The target in this talk is the HTH-type transcriptional repressor of iron proteins A, from Pseudomonadota, shown here as what may be a single domain: MGASRRTLARLFREQTQLSFREWRQRLRLLNAVAALEEGASVTRVASDLGYDSTSAFISLFQRHFGQTPGCFARSLRLPN
The binder is a nanobody, and this is the sequence we started from: EVQLVESGGGLVQAGGSLRLSCVASGITVSKSALAWYRQPPGNERDWVATIVDDSTQYADSVKGRFTVSRDNAKNTLYLQMNSLEPEDTATYYCWDELNQIWGQGTLVTVSS

Predicted structure:
Amino acid sequence: MGASRRTLARLFREQTQLSFREWRQRLRLLNAVAALEEGASVTRVASDLGYDSTSAFISLFQRHFGQTPGCFARSLRLPN
Amino acid sequence: EVQLVESGGGLVQAGGSLRLSCVASGITVSKSALAWYRQPPGNERDWVATIVDDSTQYADSVKGRFTVSRDNAKNTLYLQMNSLEPEDTATYYCWDELNQIWGQGTLVTVSS
């Protein structure tokens, strides 16, 4: 299968109403959630998944999930 | 040991203003990722505002009314709250994102 990156992005947009950049951002956030669930620190998640900075990761995560990644991670391991 | 101590809460009438403080020890506020959360009576803790480096973000419900800032000399985080509404009534918590530490909270009550 020789589909180009541009072709794949177009098909994704048609199915999900998202741009390819938005789709990649959401996929990376889902990987971040998985890493936080496994106990990775906020700083390590930002670095390992290629975010520009820890600040950028925190801002993006909060915008999508309504809470910061550290708060999310703590709720999984130390409820209350 | 990291400690965060909030203060400045109290009773205020709707339309009023209040400034909360969070004095930090064990960290340097200018090099930290810090946030304010609030817990309305009988509800879950809600994100209010974040400051990391020189970047600030606010929940839609407080945007334009609340301002987060810090004083590096006093190692203190602030939340300036203007045009307060009864819906702003909550216990406000300072949060250290990277160390995952809460302060003790300070109660803000906004009466009509």

Both chains are numbered straight through from their first residue, so the nanobody positions don't follow an antibody numbering scheme. Every structure and every verdict on binding you'll hear comes from computation, not from experiment.

Let me start with the site. The nanobody sits on a helical surface of the target, with a loop at Gly66, Gln67 and Thr68 running through it. In the starting model, the nanobody's third binding loop does much of the work. Its Trp95 hydrogen-bonds to target Thr68 and lies against Gly70, Cys71 and Arg74. Its Glu97 bonds to Thr68 and to the backbone of Gly70, Leu98 rests on Val42, and Gln100 reaches Gly70 and Arg74. The second loop brings Val52 to target Ser55 and Gln57 to target Ser59. From the framework, Tyr37 bonds to Thr68 and touches Cys71, Trp47 covers Gln62, and Trp102 also meets Cys71.

Each round mutated the best design so far, so try to guess each result as we go.

Round one paired serine 55 to threonine with tryptophan 95 to tyrosine, both in the nanobody. The interaction made by this double variant was predicted to lose a great deal of strength against the starting design, which stayed the best design so far. The model no longer placed either residue confidently. Trp95 had been bonded to target Thr68 and spread over Gly70, Cys71 and Arg74, while Ser55 had only grazed the target's own Ser55 and Ser59. Tyrosine is aromatic too, but smaller, and may cover less of that patch. The pairing leaves the blame unproven.

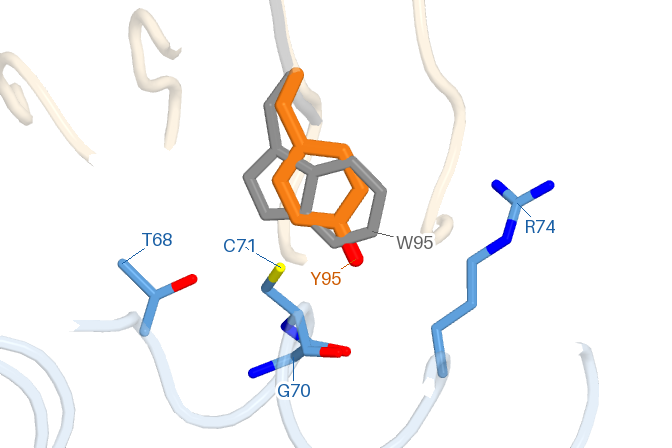
Tryptophan 95 to tyrosine, with the old side chain in gray, the new one in orange and target residues Thr68, Gly70, Cys71 and Arg74 in blue, the variant laid onto the earlier design's pose. In every panel, a dashed line is a polar contact in that particular model; the text follows the consensus of the predictions, so the two can differ.

Round two kept serine 55 to threonine but paired it with isoleucine 101 to valine. Think of this pair as a predicted upgrade to binding, and a clear one: both mutations were carried forward. The contacts don't explain it. Thr55 still only brushed target Ser55, losing its slight touch on Ser59, and Val101 grazed Arg74 just as Ile101 had. We can't say which mutation helped, though threonine 55 is evidently tolerated in this company.

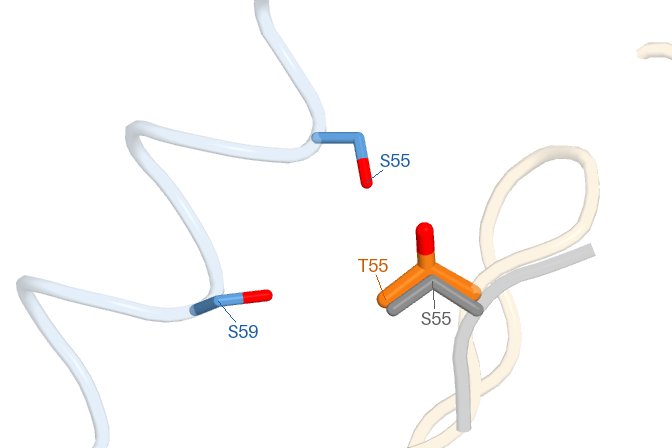
Serine 55 to threonine in the nanobody, near target residues Ser55 and Ser59.

Round three changed valine 52 to serine, alone. As a result, predicted affinity toward the target was clearly gained, and Ser52 joined the best design so far. Valine had only rested against target Ser55. Serine kept that contact and added a hydrogen bond, and the neighboring Asp53 now bonded to the same target serine. A likely reason is polarity: a small hydroxyl side chain can pair with another hydroxyl, and valine's cannot.

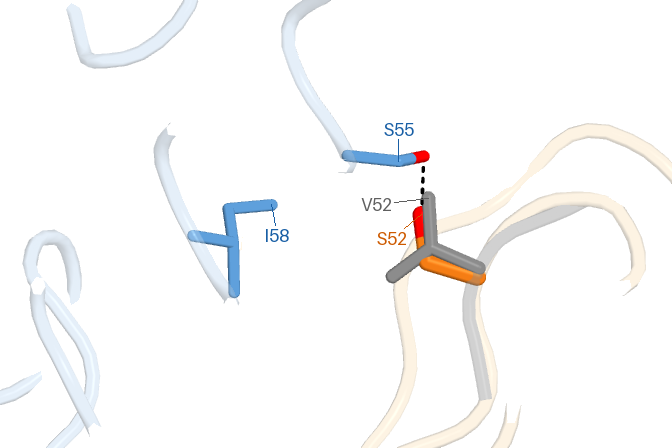
Valine 52 to serine, beside target residues Ser55 and Ile58.

Round four combined glutamine 57 to threonine with glutamine 100 to asparagine. The interaction made by this variant was predicted to lose strength heavily against the best design so far, so neither mutation was kept. In that best design, Gln57 bonded to target Ser59, while Gln100 lay on Gly70, bonded to Arg74 through its own backbone and reached Arg77 with its side chain. No reliable placement survived for either replacement. Two mutations, one large loss: which was responsible?

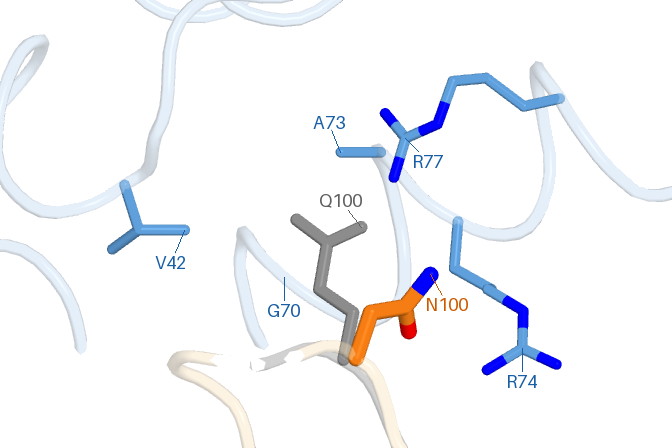
Glutamine 100 to asparagine, laid onto the earlier design's pose, with target residues Val42, Gly70, Ala73, Arg74 and Arg77.

Round five tried glutamine 100 to asparagine by itself. Think of it as a steep predicted downgrade to binding; glutamine stayed. So this mutation alone is enough to do the damage, and the effect of threonine at 57 remains unknown. Asparagine carries the same amide on a shorter side chain, so the hold on Gly70 and Arg77 may depend on glutamine's length.

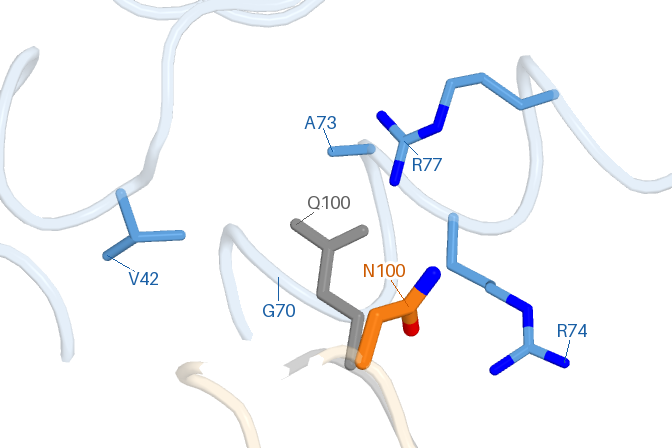
Glutamine 100 to asparagine as a single mutation, laid onto the earlier design's pose, near target residues Val42, Gly70, Ala73, Arg74 and Arg77.

Round six took leucine 98 to tryptophan. As a result, predicted affinity toward the target was lost by a wide margin, and leucine was retained. Leu98 had been resting on target Val42, one greasy side chain against another. Tryptophan is greasy as well but much bulkier, and the model found no trustworthy position for it. Size is the likely problem.

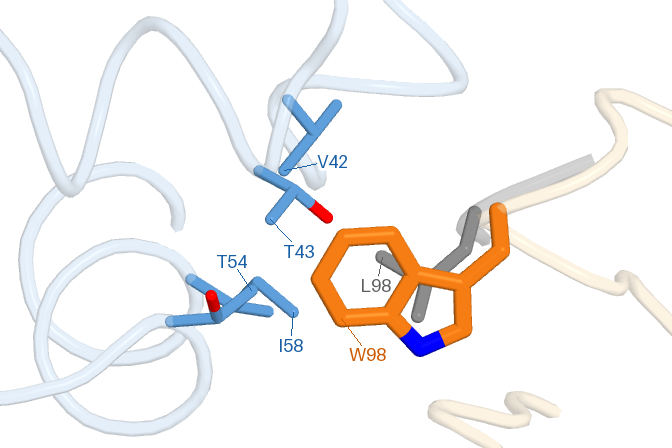
Leucine 98 to tryptophan, laid onto the earlier design's pose, with target residues Val42, Thr43, Thr54 and Ile58.

Round seven joined threonine 50 to phenylalanine with leucine 98 to phenylalanine. The interaction made by this variant was predicted to lose strength against the best design so far, plainly though not drastically, and both mutations were dropped. Phe50 gained a contact with target Ile58, where Thr50 had only skimmed Ile58 and Thr68. Phe98, though, left Val42 for Thr43 and Thr54. Trading a greasy partner for more polar ones may have cost something, but the two mutations weren't separated.

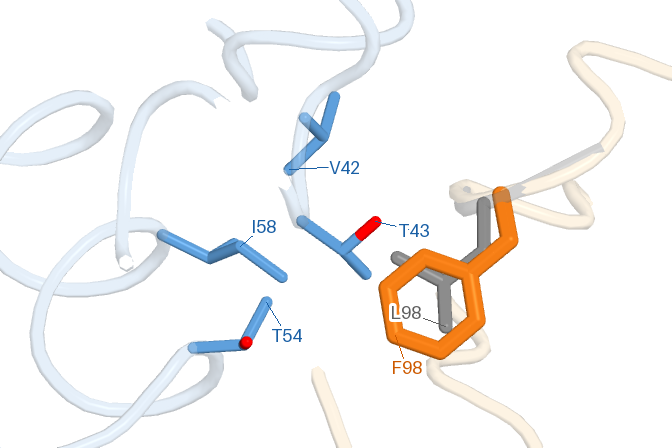
Leucine 98 to phenylalanine, with target residues Val42, Thr43, Thr54 and Ile58.

Round eight replaced aspartate 53 with tryptophan. Think of aspartate 53 to tryptophan as a severe predicted downgrade to binding; the aspartate stayed. Asp53 had been hydrogen-bonded to target Ser55 and nestled against it. Tryptophan is far larger and lacks the acidic group, which probably explains why no dependable arrangement emerged.

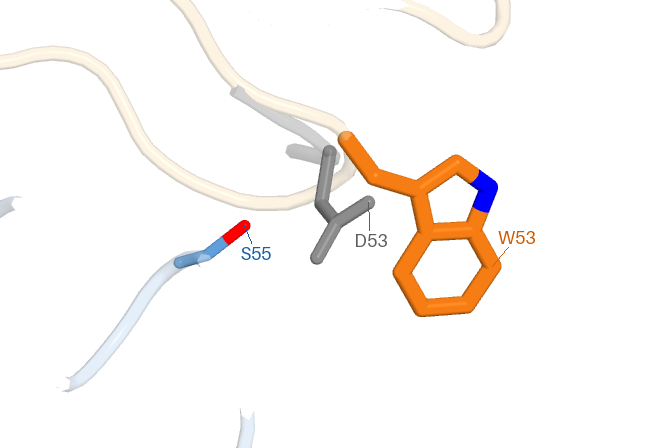
Aspartate 53 to tryptophan, laid onto the earlier design's pose, beside target Ser55.

Round nine coupled aspartate 53 to leucine with glutamate 97 to aspartate. As a result, predicted affinity toward the target was lost, by a moderate step, and neither mutation was kept. Leu53 only grazed target Ser55, and having no polar group, it could not replace the hydrogen bond. Asp97 still bonded to Thr68 and the backbone of Gly70, and even added the backbone of Cys71, but it gave up Ile58. The leucine looks the likelier culprit, though this round can't prove it.

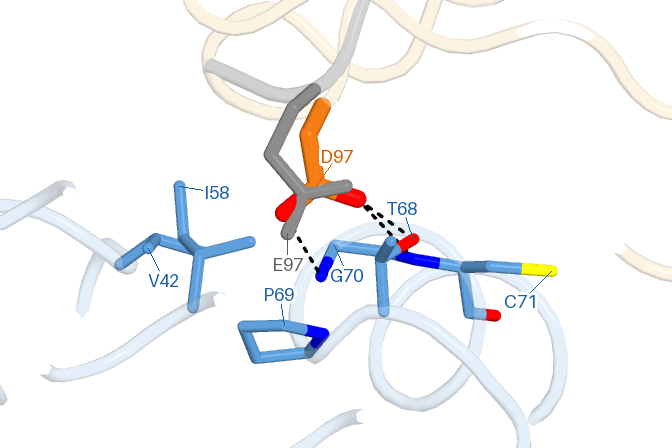
Glutamate 97 to aspartate, among target residues Val42, Ile58, Thr68, Pro69, Gly70 and Cys71.

Round ten put leucine 98 to phenylalanine together with glutamine 100 to asparagine. The interaction made by this pair was predicted to lose strength very sharply against the best design so far, which was left unchanged. Confidence in the contacts to Val42, Gly70, Arg74 and Arg77 disappeared. Asparagine 100 had already failed this badly alone, so the round says little new about phenylalanine 98.

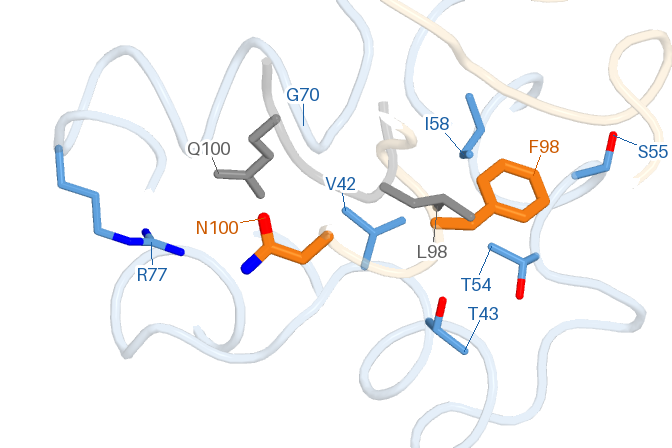
Leucine 98 to phenylalanine and glutamine 100 to asparagine, with target residues Val42, Thr43, Thr54, Ser55, Ile58, Gly70 and Arg77.

Round eleven brought serine 52 to glycine and glutamine 100 to glycine. Think of this double mutation as a major predicted downgrade to binding; both original residues stayed. Glycine has no side chain, so it could offer neither Ser52's hydrogen bond to target Ser55 nor Gln100's to Arg77. How the loss divides between the two positions is unresolved.

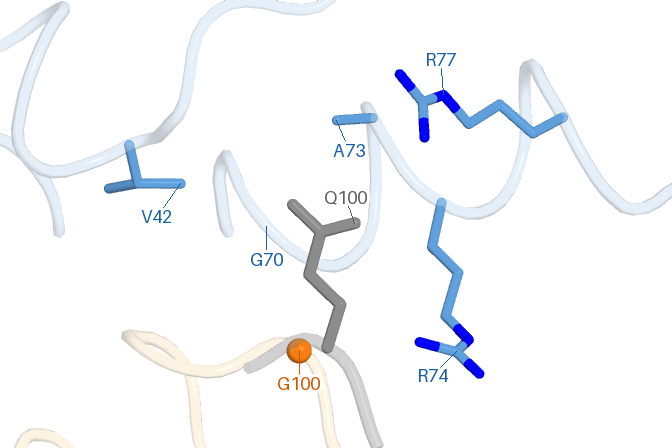
Glutamine 100 to glycine, near target residues Val42, Gly70, Ala73, Arg74 and Arg77.

Round twelve made aspartate 53 to serine, on its own. As a result, predicted affinity toward the target was lost, and by a lot, so aspartate was kept. Serine is polar, yet in the model it merely skirted target Ser55 and made no hydrogen bond. It is shorter and uncharged, and one or both may matter.

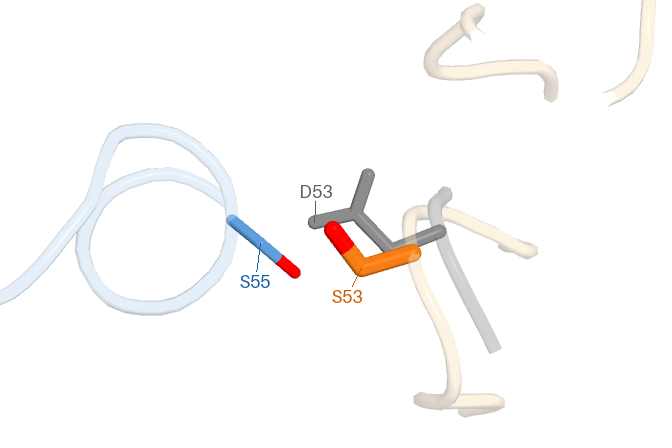
Aspartate 53 to serine, beside target Ser55.

Round thirteen turned glutamine 100 into aspartate. The interaction made by this variant was predicted to lose strength dramatically against the best design so far, and glutamine remained. That may surprise you, because a negative charge near Arg74 and Arg77 sounds attractive. But aspartate, like asparagine, is shorter than glutamine, and charge evidently did not make up for it.

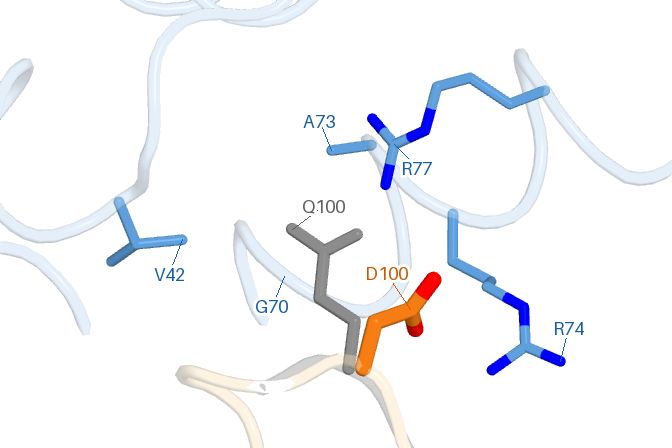
Glutamine 100 to aspartate, laid onto the earlier design's pose, with target residues Val42, Gly70, Ala73, Arg74 and Arg77.

Round fourteen swapped aspartate 53 for tyrosine. Think of aspartate 53 to tyrosine as another deep predicted downgrade to binding; it was not adopted. Tyrosine has a hydroxyl, but on a bulky ring, and the contact with target Ser55 was no longer modelled with any certainty.

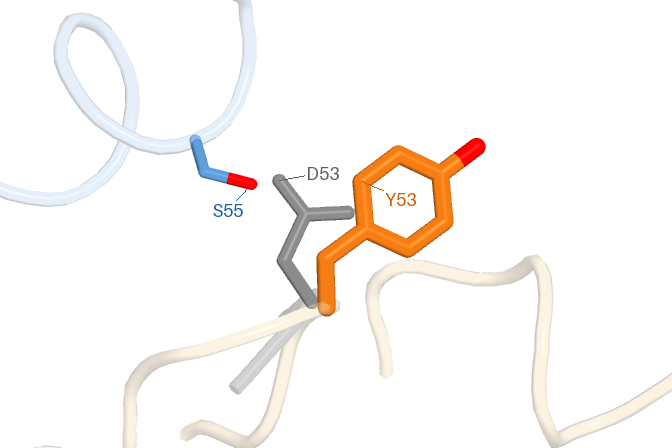
Aspartate 53 to tyrosine, laid onto the earlier design's pose, beside target Ser55.

Round fifteen matched serine 52 to arginine with glutamate 97 to glycine. As a result, predicted affinity toward the target was lost on a large scale, and neither was accepted. Glycine removed the side chain that had bonded to Thr68 and the Gly70 backbone and touched Ile58 and Pro69. Arginine put a long, charged group where a small serine had met target Ser55. Either could hurt; the round doesn't tell them apart.

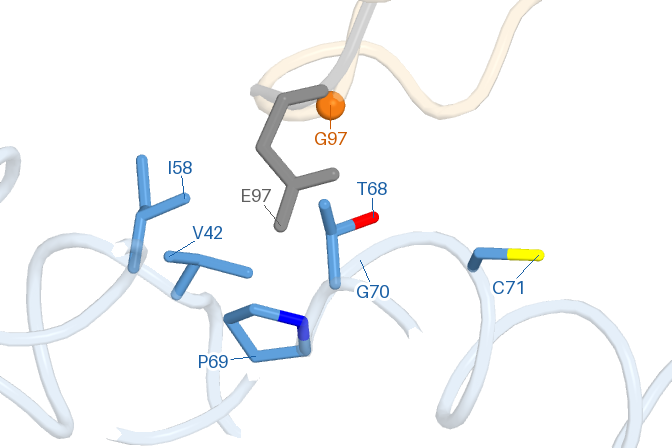
Glutamate 97 to glycine, laid onto the earlier design's pose, among target residues Val42, Ile58, Thr68, Pro69, Gly70 and Cys71.

Round sixteen returned serine 52 to valine and changed glutamate 97 to tyrosine. The interaction made by this variant was predicted to lose strength enormously against the best design so far, so serine and glutamate stayed. Valine gives up the hydrogen bond to target Ser55 that round three had gained. Tyrosine replaces an acid with a bulky, neutral ring, and may well have added to the loss.

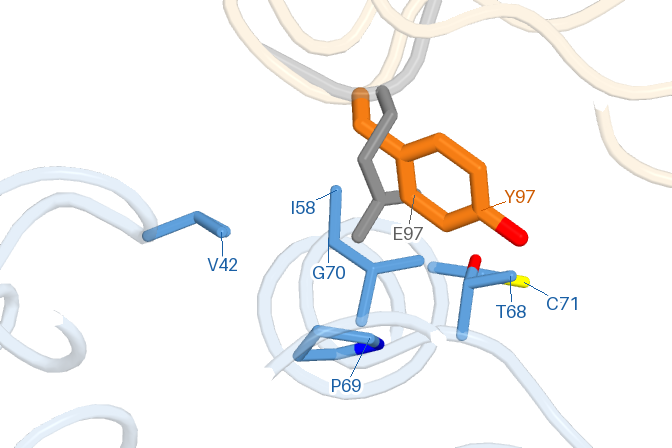
Glutamate 97 to tyrosine, laid onto the earlier design's pose, among target residues Val42, Ile58, Thr68, Pro69, Gly70 and Cys71.

That leaves the design from round three as the overall best, carrying serine 52, threonine 55 and valine 101. It is predicted to bind far better than the starting nanobody, with only moderate confidence in the modelled interface: EVQLVESGGGLVQAGGSLRLSCVASGITVSKSALAWYRQPPGNERDWVATISDDTTQYADSVKGRFTVSRDNAKNTLYLQMNSLEPEDTATYYCWDELNQVWGQGTLVTVSS

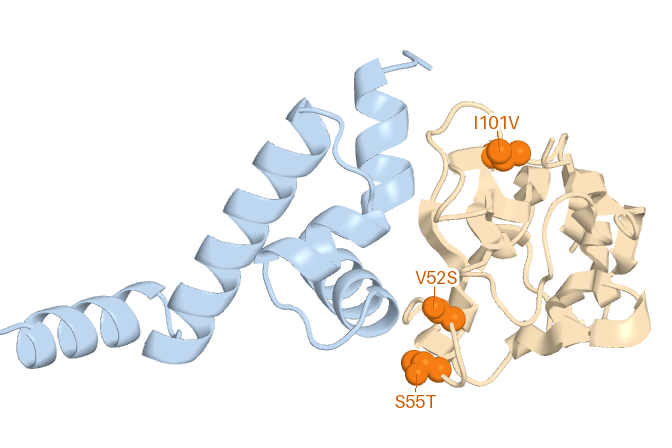
The whole final complex, with the target in pale blue, the nanobody in pale orange and the side chains that differ from the start as orange spheres.

So what does this target seem to want from a binder? Around its Ser55, the predictions favor small and polar at position 52, where serine beat valine, and an aspartate at 53. Every replacement there weakened the modelled contact, whether greasy, bulky or simply a serine, though leucine was only tested in company.

Toward Gly70 and Arg77, they favor a full-length glutamine at 100. Asparagine and aspartate each failed alone, and glycine failed alongside another mutation, so avoid shortening that side chain. At 98, they favor leucine against Val42 and warn against tryptophan; phenylalanine is doubtful, but was never tried alone.

At 97, an acidic side chain that can bond around Thr68 and Gly70 looks valuable. Glycine and tyrosine came with large losses, aspartate with a smaller one, always beside a second mutation. Tryptophan at 95 looks worth keeping for its broad contact, on the evidence of one paired test. Threonine 55 and valine 101 are favored as a pair, for reasons the contacts don't reveal.